Sequence variants of a 68-residue minibinder against a bacterial response regulator receiver domain

Target, a bacterial response regulator receiver domain (possibly one domain of a longer protein): MRKKEDKKRILIVDDDPAILDALRIVLEMEGYEVITLSSTDKIYKEVRSRKPSLILLDIWLPGGIDGTEVTRFIKAQEDLSHISVILISAVSNIRKMFKNSHADDFLAKPFDIDDVIEKANKYL
Starting design, a 68-residue minibinder: SEDREIVDILIEFVRALIAKVKAILEEMAEEEDEDDDEEGRALRRRLEPIYLFLQTILRILERYRAAQ

Modelled complex:
Amino acid sequence: MRKKEDKKRILIVDDDPAILDALRIVLEMEGYEVITLSSTDKIYKEVRSRKPSLILLDIWLPGGIDGTEVTRFIKAQEDLSHISVILISAVSNIRKMFKNSHADDFLAKPFDIDDVIEKANKYL
Amino acid sequence: SEDREIVDILIEFVRALIAKVKAILEEMAEEEDEDDDEEGRALRRRLEPIYLFLQTILRILERYRAAQ
């Protein structure tokens, strides 16, 4: 039964539970397996254990942690650098922060949910 | 049937809400200069998940409608 075991996995990191819930519902309806985190203390553990193919990562993380720094760290690791990272932010300068981040793409809040789905499909 | 008609009405209503919330958020983004206060930032932070949640509801309704 290869089909269930071949499901692409998305990790979503955002401190807003309403955003996490809405994204999870939509992306699961699109056939993806979704893991959500509301904090950063487990992000590397979850990435290594669950092996997502795509990470949706809020640029402003709990504790003032910079999502662009997390992205740079992931991309610097040989065993993780293949993982696609899309930055999510409400900040007006997301394009500038995206350029410096090594992320594969970005999504600005408030998002069009069709854009979220289209970008998930593009990187998975 | 009556179920299809009710779902169509709900879809129209949710679409209208999405458009209104989107317009509010776009107008607030244009006002991000020195007059933007903490109350305005808090409202924006409140409306952003509502906007995504309404779109999620719409997608669920559309799938339900297609199955009727």

Receiver domains act as switches in bacterial signaling, typically controlled by phosphorylation of an aspartate. The site considered here combines two neighboring surfaces of the target. One is a helical face with a greasy strip (A18, I19, A22, L23, I25, V26, M29) edged by the acidic residues D21 and E30. The other runs from the loop K109, P110, F111 and D112 into the helix that carries I113, D114 and I117. D15, D16, A90 and S92 lie at the margins.

The starting binder meets this site mainly with its second helix. Binder L52 sits at the center, against target I19, A22, L23, F111 and I113. Beside it, the Q55 side chain hydrogen-bonds to the backbone of F111 and I113. T56 and I60 cover I25, V26 and M29, while R59 and R63 form salt bridges with E30, and R59 also pairs with D114. Y51, E48 and L25, the last from the first helix, rest on P110. All structures and outcomes below are computed, not measured, so experiments could show different effects on binding.

The first variant carries the mutations A29I, D33N and F53W. With the starting design as the baseline, the trio is predicted to raise affinity for the target. F53 makes only marginal contact with A22, whereas W53 lies against A18, D21, A22 and I25 and hydrogen-bonds through its side chain to the backbone of A18. I29 gains contact with P110, and N33 comes near S92. The larger aromatic surface at position 53 probably contributes, although the three mutations are not separated. All three are carried forward.

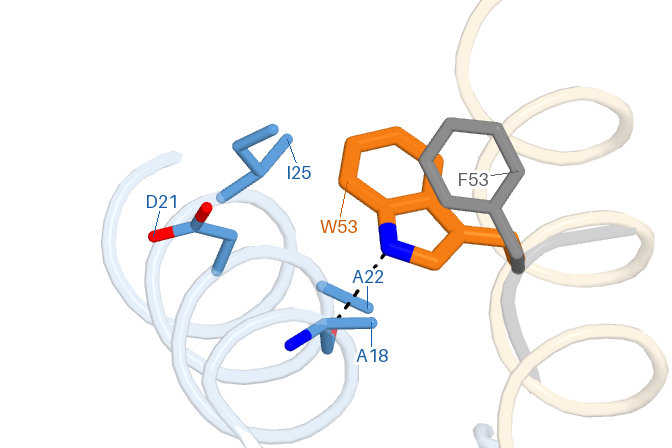
F53W beside target residues A18, D21, A22 and I25, with the old side chain in gray, the new one in orange and the target in blue. Only one of the repeated predictions is pictured each time, with dashes for its possible hydrogen bonds; the text counts only contacts that most of the models share.

The next variant combines E48I and T56N. Relative to the best design so far, the pair is predicted to lower affinity for the target. I48 still touches K109 but no longer offers a negative charge to it. N56 gives up the contacts of T56 with I25 and V26 for a side-chain hydrogen bond to the backbone of A22, and L52 loses its contacts with A22 and L23. A more polar side chain presumably suits this greasy strip less well. Neither mutation is kept.

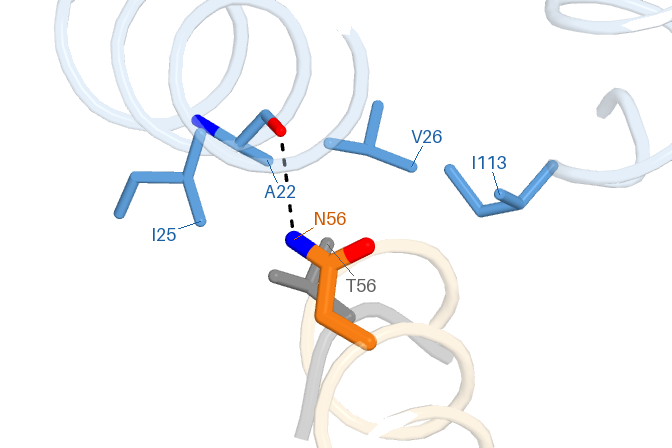
T56N beside target residues A22, I25, V26 and I113.

K22I and Q55L are tested together. Predicted affinity for the target after this pair: reduced. I22 reaches P110, but as a neutral residue it cannot pair with D112, which K22 approaches. L55 still lies against D112 and I113, yet it cannot make the hydrogen bonds of Q55 to the backbone of F111 and I113. Losing that polar match is a plausible cause, though K22I may share in it. The best design so far stands.

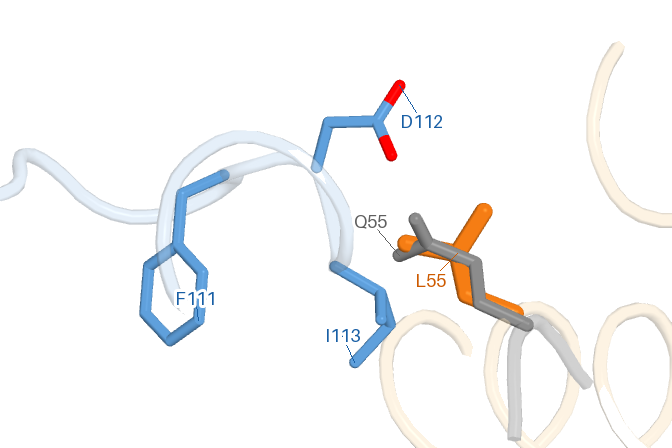
Q55L beside target residues F111, D112 and I113.

Y51R and L52F alter two adjacent positions. Due to this pair, the modelled interaction is severely undermined. Before the change, Y51 rests on P110 and hydrogen-bonds to D112, and L52 fills the center of the interface. Afterward the model places neither new side chain with confidence, so the contacts cannot explain the loss in detail. A bulkier ring at 52 may not fit the pocket that leucine occupies, but the variant does not isolate it. Both mutations are dropped.

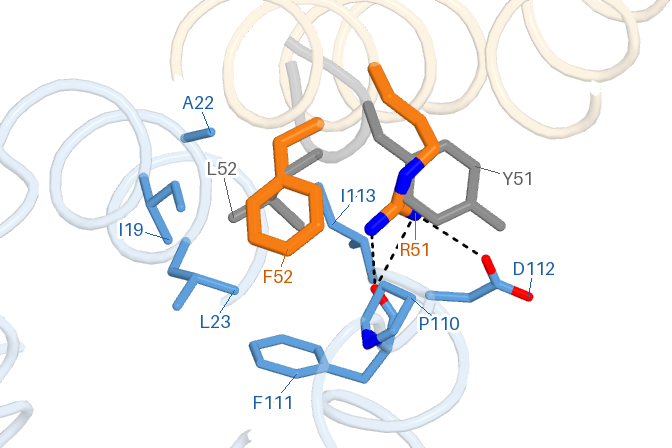
Y51R and L52F beside target residues I19, A22, L23, P110, F111, D112 and I113.

The variant with I29D, E48D and W53I follows. Taken together, the three mutations are predicted to disfavor binding. D29 loses most of the contact that I29 has with P110, while D48 stays against K109. The largest change is at 53, where isoleucine retains only slight contact with A18 and A22 and loses the hydrogen bond to the A18 backbone. The smaller, non-aromatic side chain probably accounts for part of the drop. None of the three is adopted.

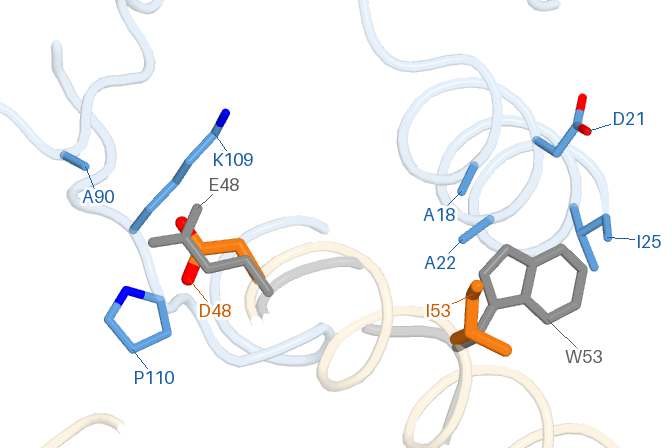
E48D and W53I beside target residues A18, D21, A22, I25, A90, K109 and P110.

R44H and I60Y come next. This variant is expected to show weaker binding than the best design so far. R44 only grazes A90, and H44 touches nothing on the target steadily. I60 sits against M29, but Y60 hardly reaches it. The larger, more polar tyrosine therefore seems a poorer partner for M29 than isoleucine, with the caveat that R44H changes too. The best design so far keeps R44 and I60.

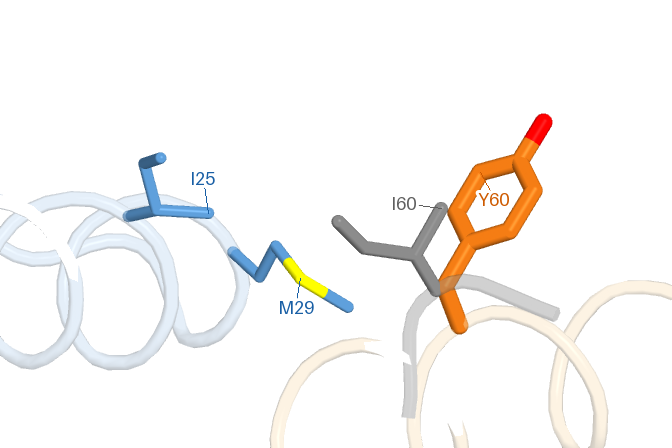
I60Y beside target residues I25 and M29.

Y51K and R63I form the following variant. Against the best design so far, the pair is predicted to lower affinity for the target. K51 gains a salt bridge with D112 and a hydrogen bond to the backbone of F111, but gives up the contact of Y51 with P110. I63 loses the salt bridge of R63 with E30 and most of its contact with M29. The new charge pair evidently does not compensate in the model, perhaps because aromatic surface over P110 is lost. Both mutations are set aside.

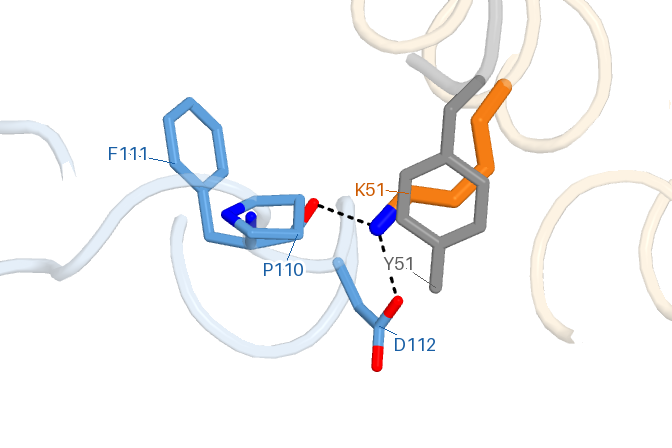
Y51K beside target residues P110, F111 and D112.

Y51F and R59Y are introduced together. Predicted affinity for the target after this pair: improved. F51 keeps the contact with P110 but loses the hydrogen bond to D112. R59 touches V26 and I117 and forms salt bridges with E30 and D114; Y59 gives up those charge pairs, covers V26, M29, E30 and I117, and hydrogen-bonds to E30. A tyrosine can serve both the greasy and the polar part of this patch, which may explain the gain, although the two mutations are not separated. Both are carried forward.

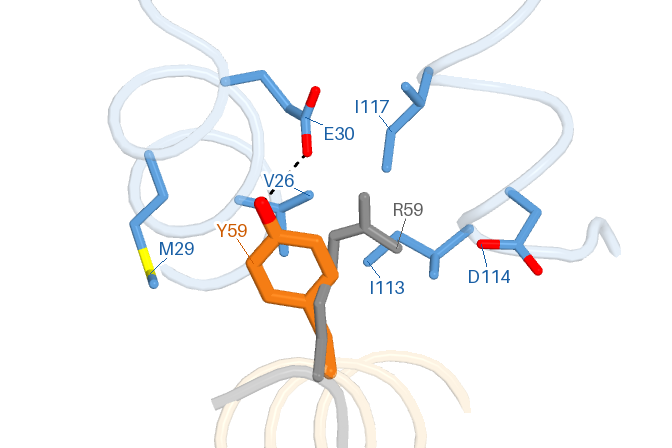
R59Y beside target residues V26, M29, E30, I113, D114 and I117.

L25P and P49M are then combined. Due to this pair, the modelled interaction is undermined. L25 rests on P110, while P25 has no steady contact with the target. M49 exchanges the contact of P49 with D16 for one with A18. K22 and E26 also lose their contacts with P110. Proline tends to disrupt helices, so its place within the first helix is a likely problem, but P49M cannot be excluded. Neither mutation is kept.

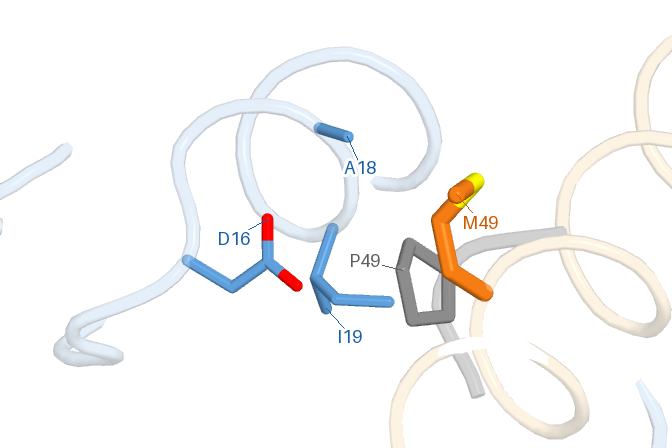
P49M beside target residues D16, A18 and I19.

I29K and W53Q come next. Together, they are predicted to disfavor binding. I29 touches A90, whereas K29 finds no steady partner. Q53 keeps contact with A18 only, losing D21, A22, I25 and the hydrogen bond to the A18 backbone. Replacing a broad aromatic side chain with a smaller polar one probably weakens this part of the interface. The best design so far retains I29 and W53.

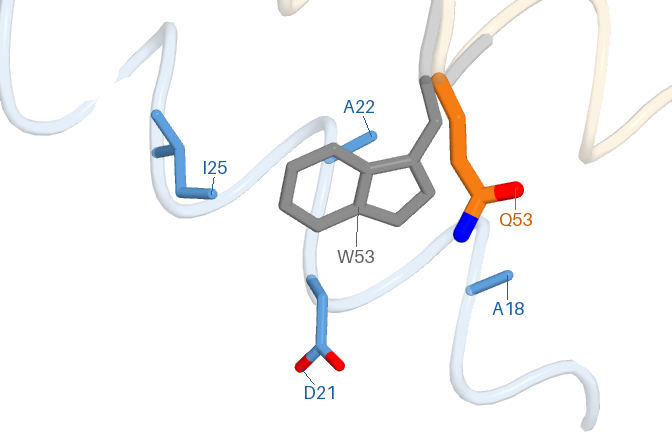
W53Q beside target residues A18, D21, A22 and I25.

K22R and N33D are both changes on the first helix. The variant is expected to bind on par with the best design so far. R22 preserves the salt bridge of K22 with D112 while losing the contact with P110, and D33 stays near S92 much as N33 does. The positive charge opposite D112 is conserved, which fits the small effect. With no gain, neither mutation is carried forward.

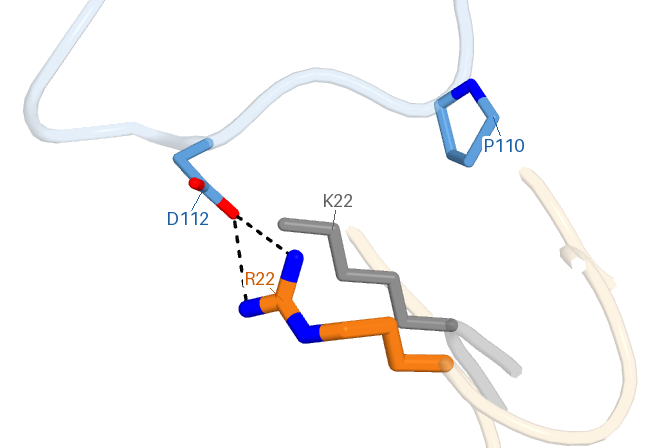
K22R beside target residues P110 and D112.

L25F and Q55E follow. Against the best design so far, they are predicted to lower affinity for the target. F25 still rests on P110, but contacts with P110 from K22 and E26 disappear. E55 keeps a hydrogen bond to the backbone of I113, loses the one to F111, and puts a negative charge close to the like charge of D112. That repulsion plausibly adds to the cost, alongside any effect of L25F. Both are dropped.

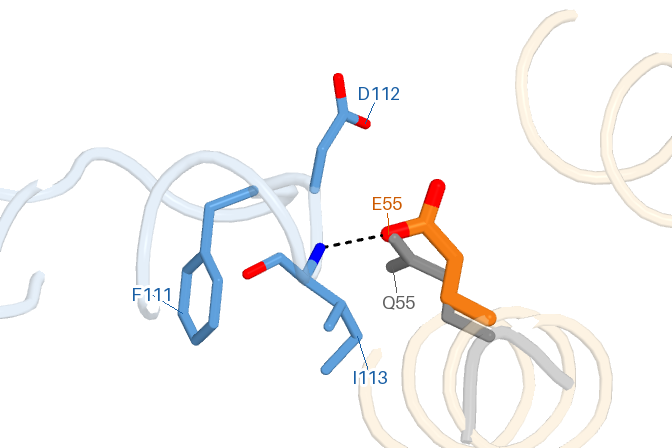
Q55E beside target residues F111, D112 and I113.

R44K and Q55K each place a lysine on the second helix. Predicted affinity for the target after this pair: strongly reduced. K44 grazes A90 just as R44 does. K55 gains a salt bridge with D112 but loses both hydrogen bonds to the backbone of F111 and I113, and K22 loses its own salt bridge with D112. A favorable charge at 55 thus does not appear to replace the neutral, hydrogen-bonding glutamine. The best design so far is unchanged.

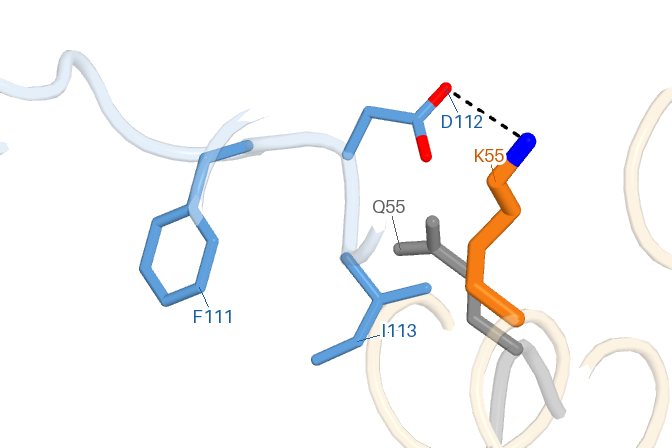
Q55K beside target residues F111, D112 and I113.

R45K and W53Q are paired here. Due to them, the modelled interaction is undermined. K45 keeps the positive charge but not the salt bridge of R45 with D15, and is left with a marginal contact to D16. Q53 again loses nearly everything W53 provides, including the hydrogen bond to the A18 backbone. Loss of the aromatic side chain is again a reasonable explanation, with R45K a possible contributor. Neither mutation is adopted.

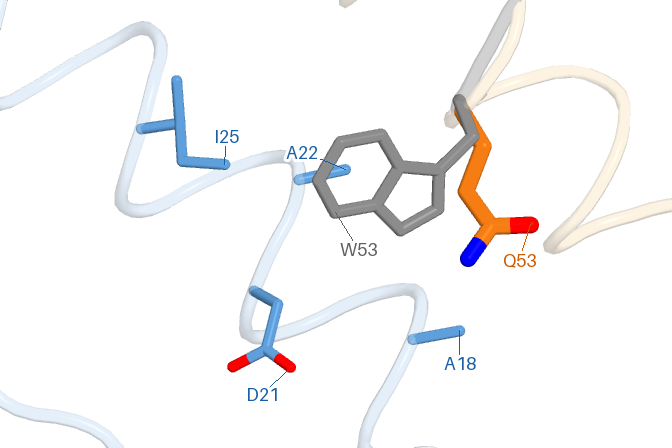
W53Q, in the variant that also carries R45K, beside target residues A18, D21, A22 and I25.

F51Y and T56V are tested together. Taken as a pair, they are predicted to be binding-neutral. Y51 retains the contact with P110 and regains a hydrogen bond to D112. V56 keeps V26 and exchanges I25 for A22. Both positions hold side chains of similar size and shape, consistent with the small effect, though opposing effects could also cancel. The best design so far stays with F51 and T56.

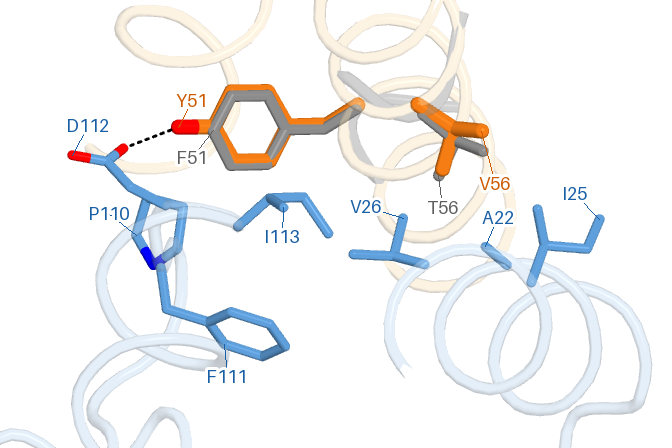
F51Y and T56V beside target residues A22, I25, V26, P110, F111, D112 and I113.

E48H and Q55Y form the next variant. It is expected to show far weaker binding than the best design so far. E48 has a salt bridge with K109, and Q55 its two hydrogen bonds to the target backbone. Neither H48 nor Y55 is placed with confidence, so the contacts give no detailed reason; the bulk of tyrosine at 55 may be hard to accommodate. Both mutations are rejected.

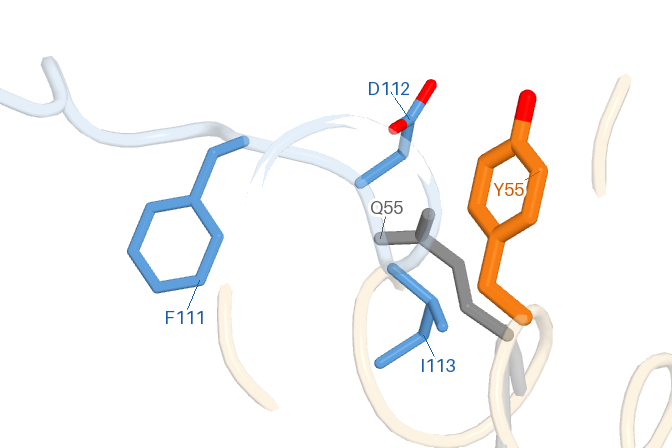
Q55Y beside target residues F111, D112 and I113.

E48Q and Q55W change the same two positions. Relative to the best design so far, they are predicted to lower affinity for the target sharply. Q48 stays against K109 without the salt bridge. W55 still touches D112 and I113 but makes neither backbone hydrogen bond, and K22 loses both P110 and D112. The loss of polar matching at 55 is a probable factor, with E48Q possibly adding to it. The best design so far stands.

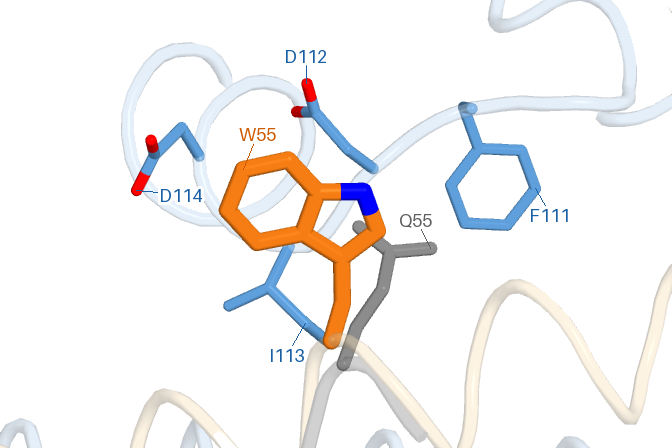
Q55W beside target residues F111, D112, I113 and D114.

L25I, P49V and R63A are combined next. Predicted affinity for the target after these three: essentially unchanged. I25 remains on P110, V49 moves from D16 to I19, and A63 loses the salt bridge of R63 with E30. K22, E26 and I29 also lose contacts at the edge, while T56 and I60 gain A22 and I25. The gains may offset the losses, but the contacts do not settle it. None of the three is carried forward.

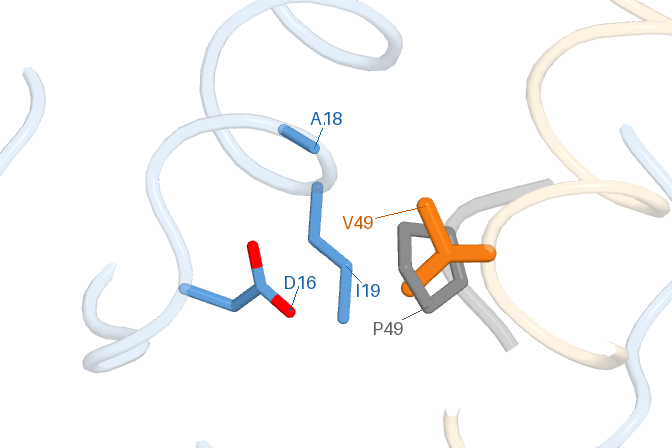
P49V beside target residues D16, A18 and I19.

T56V returns, now with E62R. Due to this pair, the modelled interaction is reinforced. V56 again touches A22 and V26. E62 has no steady contact with the target, whereas R62 forms a salt bridge with D114, and N33 now hydrogen-bonds to S92. Opposite charges at 62 and D114 offer a likely reason, especially as T56V brings no gain alongside F51Y, but E62R is never tested alone. Both mutations are kept.

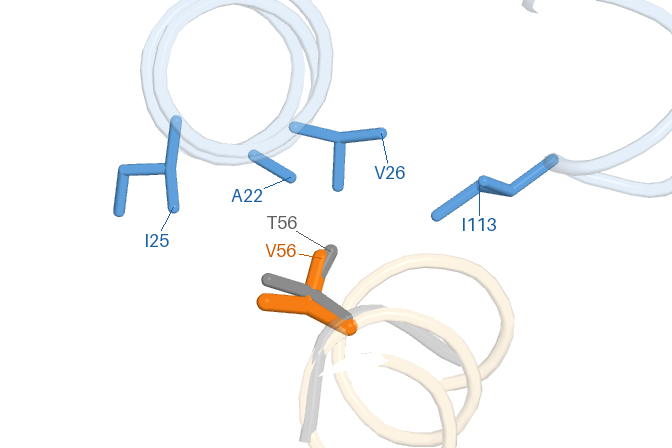
T56V beside target residues A22, I25, V26 and I113.

This last variant is the best design overall, and its predicted binding is far stronger than that of the starting design. It differs from the start by A29I, D33N, Y51F, F53W, T56V, R59Y and E62R.

Final design: SEDREIVDILIEFVRALIAKVKAILEEMIEEENEDDDEEGRALRRRLEPIFLWLQVILYILRRYRAAQ

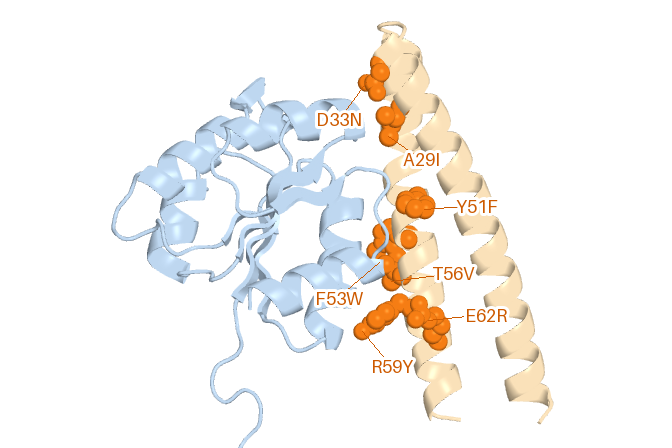
The whole final complex, with the target in pale blue, the binder in pale orange and the side chains that differ from the start as orange spheres.

For this target, the predictions favor a second binder helix that joins a greasy center to precise polar contacts. Position 52 holds leucine in the central pocket, and the only variant to replace it, together with Y51, fares far worse. Position 53 favors tryptophan over A18, D21, A22 and I25; isoleucine and glutamine appear only in weaker variants. Position 55 favors glutamine, whose side chain hydrogen-bonds to the backbone of F111 and I113. Leucine, glutamate, lysine, tyrosine and tryptophan there all accompany losses, the last three large ones, though always with a second mutation.

Around this core, position 51 suits an aromatic side chain on P110, with phenylalanine and tyrosine seemingly close. Position 56 accepts threonine or valine, while asparagine appears in a weaker variant. Position 59 favors tyrosine, which covers M29 and I117 and hydrogen-bonds to E30, and position 62 favors arginine facing D114. On the first helix, a positive charge at 22 suits D112, and leucine or isoleucine at 25 suits P110. Glutamate at 48 suits K109, though its replacements are never tested alone.

What the predictions advise against is proline within the first helix, small or polar replacements for W53, and any trade of Q55 for charge or bulk. A new salt bridge is no guarantee: one accompanies the gain with R62, but others do not rescue K51 or K55. Since most mutations are tested in combination, these preferences are best treated as hypotheses for single-mutation tests.